A binder to this site on a Pseudomonadota transcriptional regulator has to cover exposed proline, leucine and tyrosine side chains while accommodating the arginines and acidic residues beside them, many of them carried on loops.

The target sequence is: MDLKTYLSEHSITQAAFAERLHVTQGAVSAWVGGRVPPIRVLQIEQATGGAVMRHELRPDLYPVESPAVAVA

The starting binder is a 122-residue nanobody: QVQLVESGGGLVQAGGSLRLSCAASGSISSFDVLGWYRQAPGKQRELVAVIISLVGTYYADSVEGRSTISSDNAKNTVYLQLSSLKPEDTAVYYCNARSEDAETGAVLYNYWGQGTQVTVSS

Here is the predicted structure of the unmutated complex.
Amino acid sequence: MDLKTYLSEHSITQAAFAERLHVTQGAVSAWVGGRVPPIRVLQIEQATGGAVMRHELRPDLYPVESPAVAVA
Amino acid sequence: QVQLVESGGGLVQAGGSLRLSCAASGSISSFDVLGWYRQAPGKQRELVAVIISLVGTYYADSVEGRSTISSDNAKNTVYLQLSSLKPEDTAVYYCNARSEDAETGAVLYNYWGQGTQVTVSS
Repeated sequence: MDLKTYLSEHSITQAAFAERLHVTQGAVSAWVGGRVPPIRVLQIEQATGGAVMRHELRPDLYPVESPAVAVA
Repeated sequence: QVQLVESGGGLVQAGGSLRLSCAASGSISSFDVLGWYRQAPGKQRELVAVIISLVGTYYADSVEGRSTISSDNAKNTVYLQLSSLKPEDTAVYYCNARSEDAETGAVLYNYWGQGTQVTVSS
């Protein structure tokens, strides 16, 4: 699931999530609005217990396992 | 401003190996992402391998187990070793170096090389 949905479903504020990762709320707001820094991708995946996955955050760095059968 | 120049491509038989090099005109140690991408005719550019600073290396499924990405910061060079080459690996291979804001992920610098052709014959 995306990060915005995760925070909403678990009633976690952006400020609370920012504190969990030792970042600013502004950083979390930027992540929810679009882009996650490379160094944060795996940290966010772990902090969400795998609910928000690396390939959902940065598919340019962590492509989904080969979808060649699914695309064809 | 950093320039990236790929080399080491060419014609190779299936089952063979190649080592691609990407020489940078400046320091590569400051980039957050160093990577190799490829594009076959009529297809979209796809990830081959990436080094993510402070995180590790990651490979596309299509090359996992037969490729190795590495860097030599003293030589400002990124390498891609490909083995057990297949005709499906035929593509132009591009080197990429990126810096992104550590807090927001905003792209600060994004450099691409001009590419090197790899052709794998059956």

All structures and effects on binding described here are computed predictions, and none is measured. Each mutant is compared with its parent, the best design so far, and its swaps are dropped unless stated otherwise. Target residues are labelled as such; all others belong to the binder.

Arg98Gln changes a CDR3 arginine that forms a salt bridge with target Asp60 while lying near the like charge of target Arg58. Binding under this swap is predicted to be impaired. The glutamine hydrogen-bonds to target Arg35 but gives up the bridge, which suggests that the ion pair outweighs the nearby repulsion.

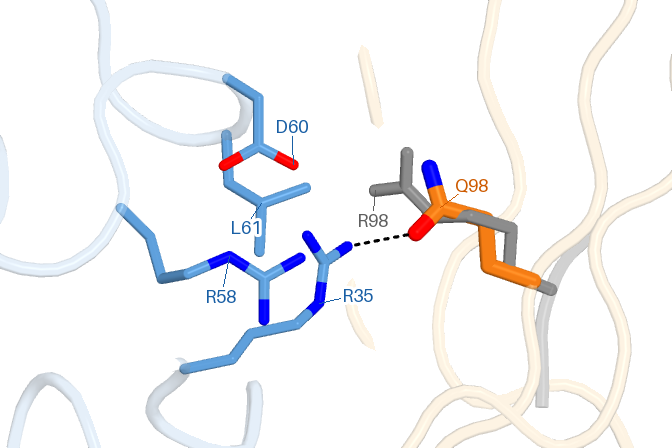
Arg98Gln, with the old side chain gray, the new one orange, and target Arg35, Arg58, Asp60 and Leu61 blue. Dashes in these pictures mark polar contacts in a single prediction; only those that persist from model to model count as bonds in the text.

Asp101Thr and Gly105Ala alter CDR3, where the aspartate grazes target Pro37 and the glycine backbone hydrogen-bonds to target Arg35. This mutant is modelled as a weaker binder than the parent. Thr101 remains peripheral, and Ala105 keeps the bond while adding contact with target Arg35 and Pro37, so the contacts do not explain the loss.

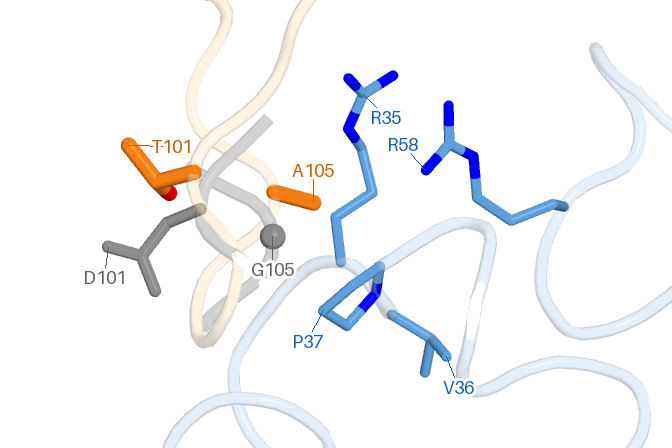
Gly105Ala and Asp101Thr beside target Arg35, Val36 and Pro37.

Ile52Tyr replaces a CDR2 side chain nestled against target Pro38, Leu61 and Tyr62. The mutant is expected to bind far less strongly. It cannot be placed reliably on the target, perhaps because the long, rigid ring does not fit the space that isoleucine fills.

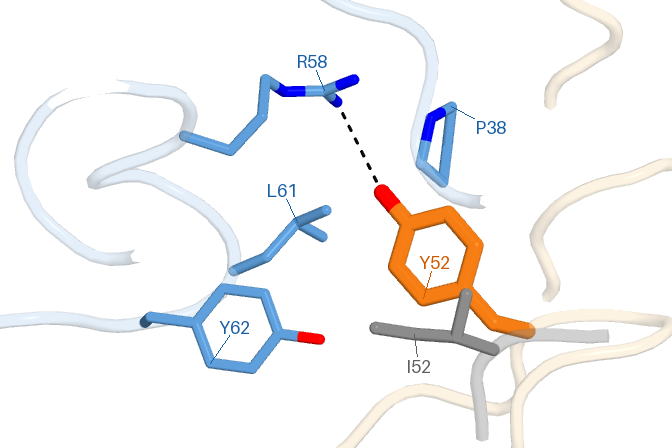
Ile52Tyr with target Pro38, Leu61 and Tyr62.

Glu100Met acts on a CDR3 glutamate that pairs with target Arg35 and Arg58 and rests on target Pro38. Swap in methionine and the binder ends up weaker in the prediction. The proline contact survives, but both salt bridges go, as does the Gly105 backbone bond. Packing alone apparently cannot replace the charge.

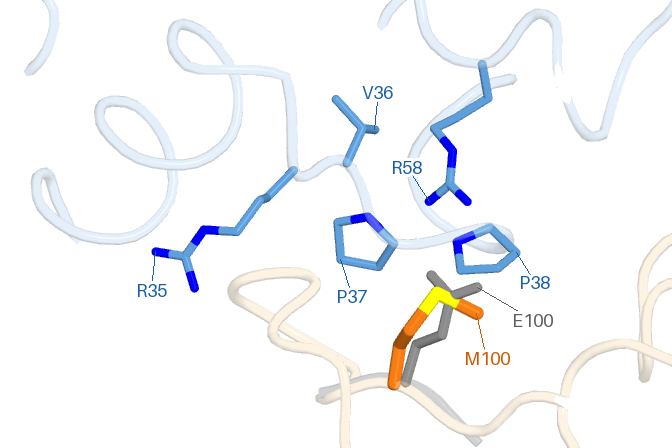
Glu100Met with target Arg35, Pro38 and Arg58.

Ala102Gly removes a methyl group from a CDR3 residue that only brushes target Pro37, Ile39 and Arg40. Predicted binding is essentially preserved. Glycine still skims the first two, and the methyl probably contributes little.

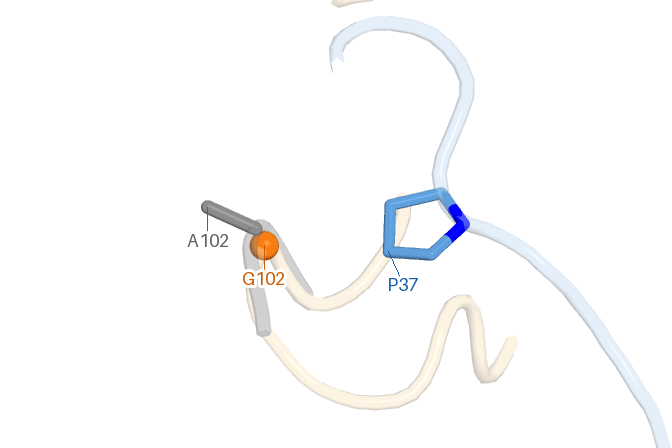
Ala102Gly next to target Pro37.

Glu100Arg reverses the charge that bridges target Arg35 and Arg58. This mutant is computed to be a much weaker binder than the parent. No dependable binding geometry emerges, plausibly because a positive side chain now faces two arginines. Together with the milder loss for neutral methionine, this points to a need for negative charge here.

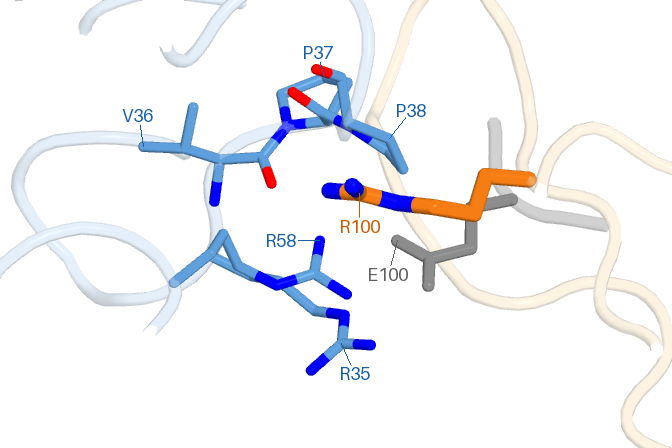
Glu100Arg laid onto the parent's pose, with target Arg35, Pro38 and Arg58.

Val33Thr in CDR1 comes with Thr57Lys and Tyr58Lys in CDR2. Val33 lies against target Pro38 and Leu61, binder Tyr58 meets target Tyr62, and binder Thr57 has no stable partner. The mutant probably binds less strongly, according to the prediction. Its placement is uncertain; added polarity over a nonpolar patch may be responsible, but no single swap can be blamed.

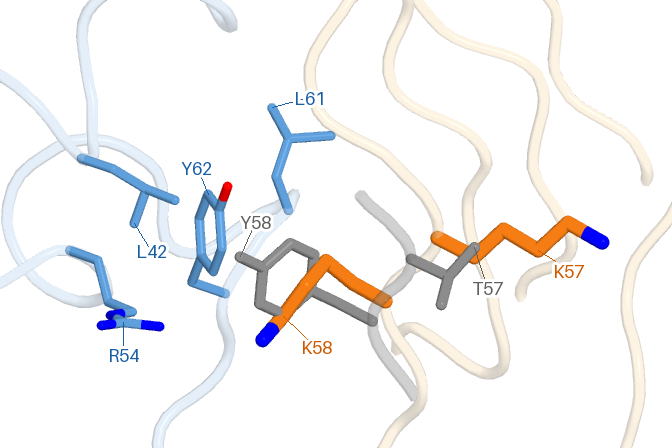
Tyr58Lys and Thr57Lys with target Arg54, Leu61 and Tyr62.

Ser53Ala, Tyr58Asn and Ala102Asp change a CDR2 serine with no lasting contact, the tyrosine against target Tyr62, and the alanine at the edge of the interface. With these swapped in, the binder is predicted to end up stronger, and it becomes the parent. Asn58 keeps the contact with target Tyr62 and hydrogen-bonds to the backbone of target Leu61, although framework Tyr37 loses its bond to the backbone of target Asp60. Ala53 and Asp102 touch the target only lightly. The new hydrogen bond is a plausible contributor, but the three effects are not separated.

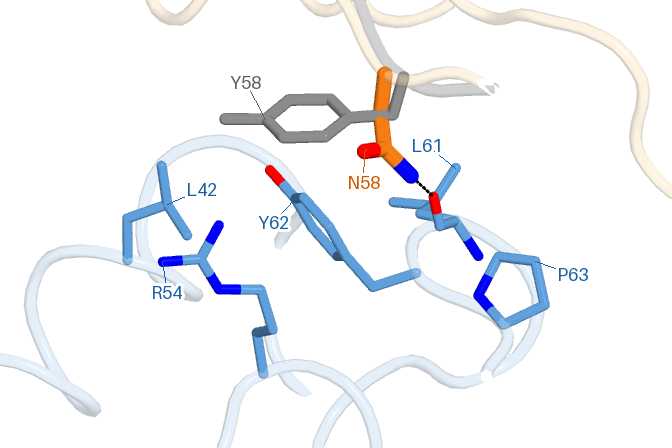
Tyr58Asn with target Leu61, Tyr62 and Pro63.

Asn58Lys and Thr104Phe replace that asparagine and a CDR3 threonine resting on target Ala30. Modelled binding under the pair is severely impaired. Lys58 loses the backbone bond and sits near target Arg54, while binder Phe104 spreads over target Gly26, Ala27 and Ala30. The Gly105 backbone bond also disappears. Charge repulsion and a displaced CDR3 could both play a part.

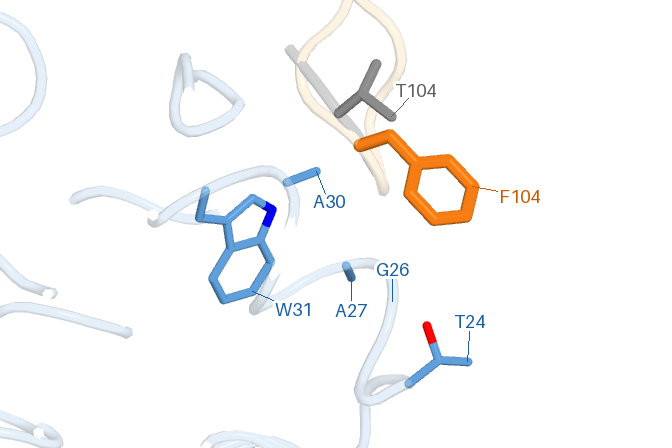
Thr104Phe with target Gly26, Ala27 and Ala30.

Val50Leu lengthens a CDR2 side chain that just reaches target Leu61. The mutant is about the same as the parent in predicted binding. Leucine makes fuller contact with that residue, but the extra packing seems to bring no net benefit, and valine stays.

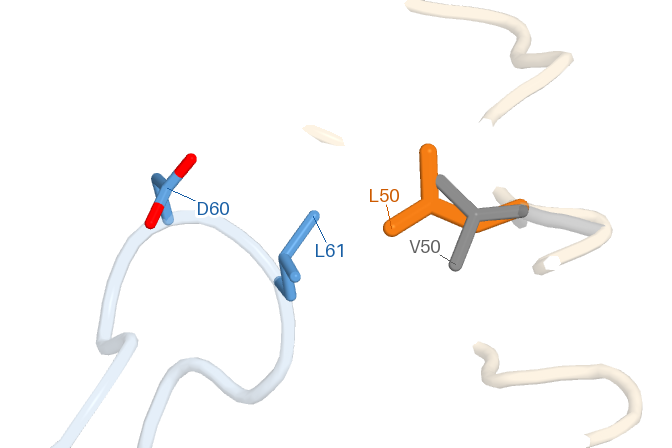
Val50Leu beside target Asp60 and Leu61.

Val33Ile, Asn58Leu and Val107Thr alter the valine on target Pro38 and Leu61, the backbone-bonding asparagine, and a CDR3 valine grazing target Arg35. The mutant is expected to bind much less strongly. Thr107 gains a hydrogen bond to target Arg35, but binder Leu58 offers only packing, and Ile33 loses target Pro38. Binder Ile52, Val55 and Glu100 also shed contacts, suggesting that the interface seats less well overall.

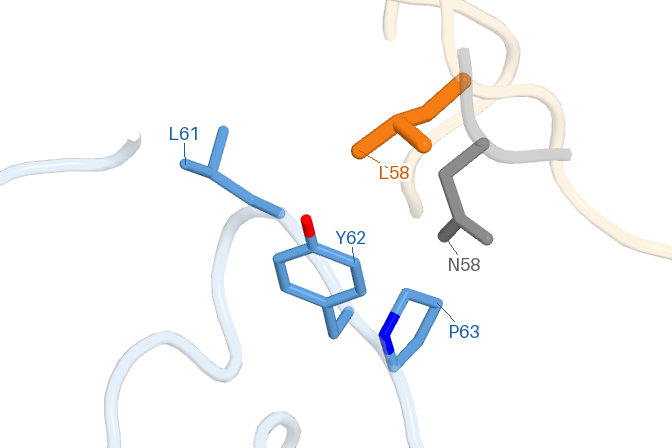
Asn58Leu with target Leu61, Tyr62 and Pro63.

Asp102Trp and Gly105Tyr put aromatic rings in place of the peripheral aspartate and the glycine bonded to target Arg35. Swap in both and the binder comes out weaker in the model. Trp102 makes only glancing contacts, while Tyr105 lies against target Gly34 and Arg35 without the backbone bond. Binder Glu103 also loses its backbone bond to target Trp31, so the added bulk may distort the loop.

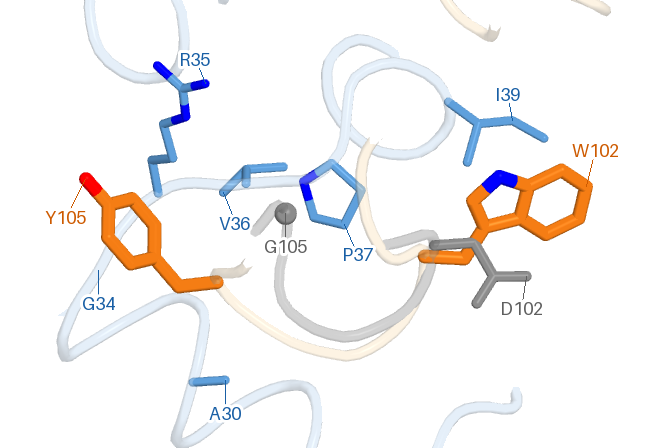
Gly105Tyr and Asp102Trp with target Gly34, Arg35, Pro37 and Ile39.

Ile52Phe, Asn58Leu and Asp102Asn change two CDR2 residues that contact target Leu61 and Tyr62, along with the aspartate skimming target Arg40. Binding is predicted to be greatly impaired. The complex has no reliable arrangement, which echoes Ile52Tyr and is consistent with a ring crowding position 52, though the other swaps may contribute.

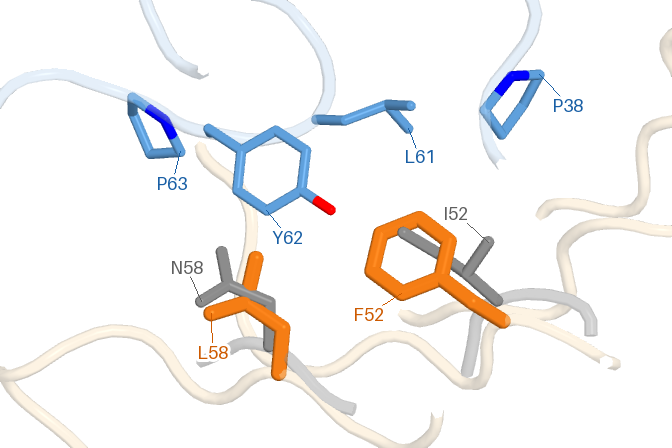
Ile52Phe and Asn58Leu with target Pro38, Leu61 and Tyr62.

Leu54Gly removes a CDR2 side chain that touches target Ile39 in the starting design but has no persistent contact in the parent. The mutant is computed to be a stronger binder and is carried forward. Glycine has no persistent contact either, so the contacts offer no explanation; its backbone freedom may let the loop settle more comfortably.

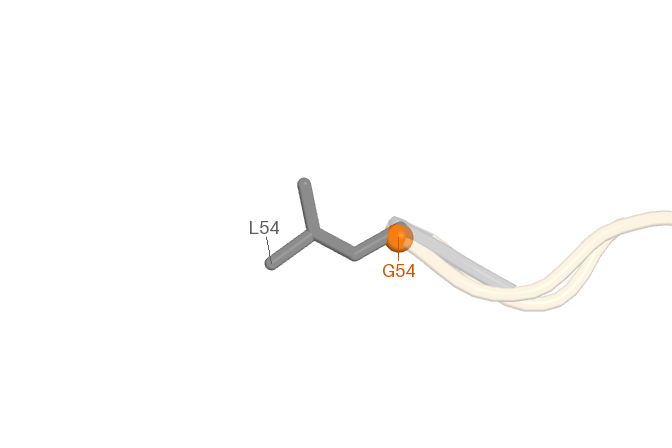
Leu54Gly, with no target residue near enough to be drawn.

Asn58Phe exchanges only the asparagine that bonds to the backbone of target Leu61 and leans on target Tyr62. The mutant is expected to bind less strongly. Phenylalanine keeps the tyrosine contact, but its ring cannot make the hydrogen bond. This isolated swap is the clearest sign that the bond matters.

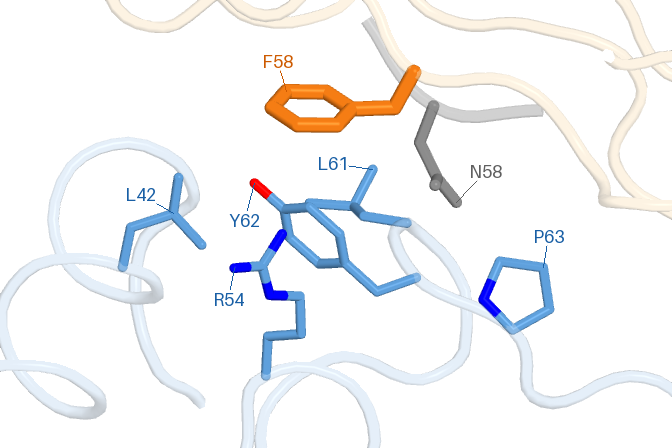
Asn58Phe with target Leu61, Tyr62 and Pro63.

Asp32Ser in CDR1 and Ser99Arg in CDR3 change residues with no regular target contact. Swap in the pair and the binder ends up stronger in the prediction, making this the new parent. Ser32 just grazes target Pro38, binder Arg99 finds no steady partner, and Glu103 no longer rests on target Ala27. These contacts do not account for the gain, which may reflect loop shape or overall charge.

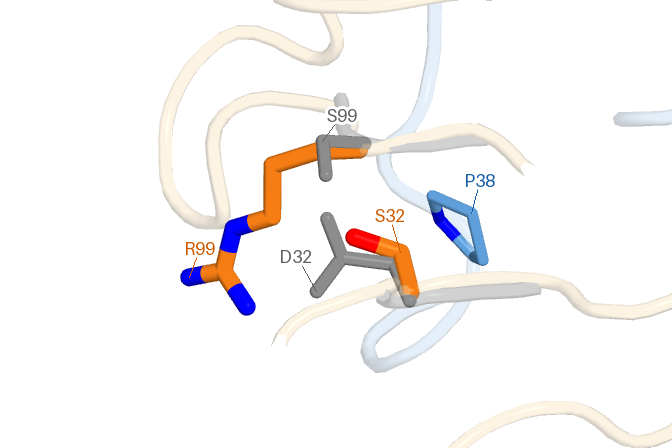
Asp32Ser and Ser99Arg with target Pro38.

Val50Ile, Arg98Gly and Asp102Arg replace the valine near target Leu61, the arginine paired with target Asp60, and the aspartate near target Arg40. Computed binding under these swaps is sharply impaired. Ile50 and Arg102 stay marginal, Gly98 loses the salt bridge, and Val33 and Leu47 come off target Leu61. The missing bridge is a likely factor, as in Arg98Gln, but may not explain the whole drop.

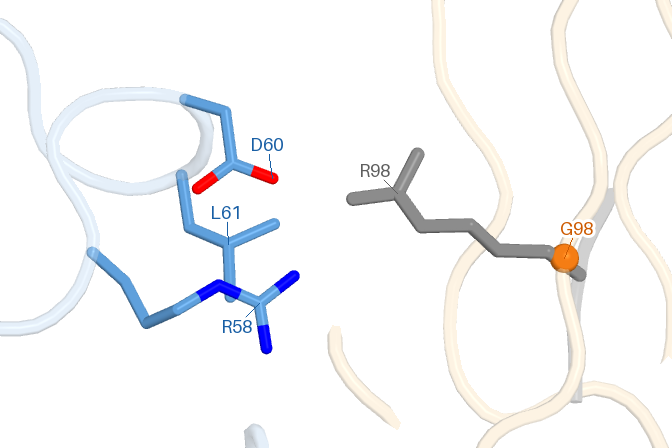
Arg98Gly with target Arg58, Asp60 and Leu61.

Asp101Tyr changes the CDR3 aspartate that lightly touches target Pro37. This mutant is predicted to be a weaker binder than the parent. Tyrosine touches the proline just as lightly, while framework Leu47 loses target Leu61 and binder Tyr37 regains its bond to target Asp60. The cause is unclear, though the aspartate may help shape the loop.

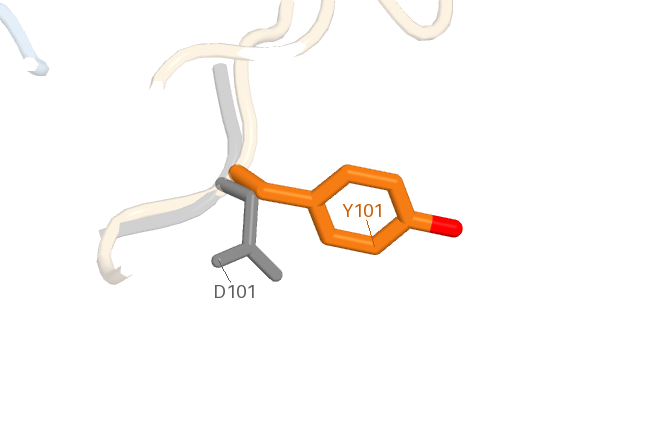
Asp101Tyr, with no target residue within drawing range.

The best design overall carries Asp32Ser, Ser53Ala, Leu54Gly, Tyr58Asn, Ser99Arg and Ala102Asp. It is predicted to bind far more strongly than the starting nanobody, and its interface is modelled with confidence.

Its sequence is: QVQLVESGGGLVQAGGSLRLSCAASGSISSFSVLGWYRQAPGKQRELVAVIIAGVGTNYADSVEGRSTISSDNAKNTVYLQLSSLKPEDTAVYYCNARREDDETGAVLYNYWGQGTQVTVSS

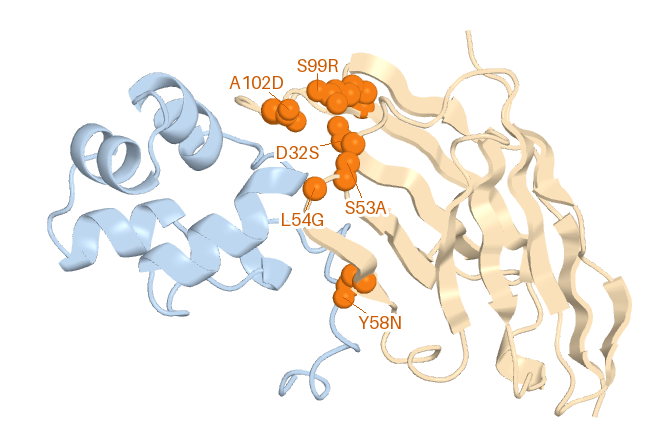
The whole final complex, with the target pale blue, the binder pale orange, and side chains that differ from the start as orange spheres.

Against this target, the predictions favor aliphatic side chains of moderate size over the nonpolar patch: Val33, Leu47 and Ile52 around target Pro38, Leu61, Tyr62 and Pro63, and binder Val55 on target Ile39 and Leu42. At binder position 58 they favor asparagine, which can both pack and hydrogen-bond to the target backbone. The charged region is best met by Arg98 opposite target Asp60 and by binder Glu100 opposite target Arg35 and Arg58. CDR3 does best keeping Asp101, Thr104 and Gly105, along with its backbone bonds to target Trp31 and Arg35. Positions with little direct contact also matter, with glycine favored at 54 and Ser32 with Arg99 favored as a pair. The predictions argue against an aromatic ring at binder position 52, loss of the hydrogen bond at 58, removal of the charge at 98 or 100, and especially its reversal at 100. Bulky rings at 104 and 105 also look unfavorable, although each appears only alongside another swap.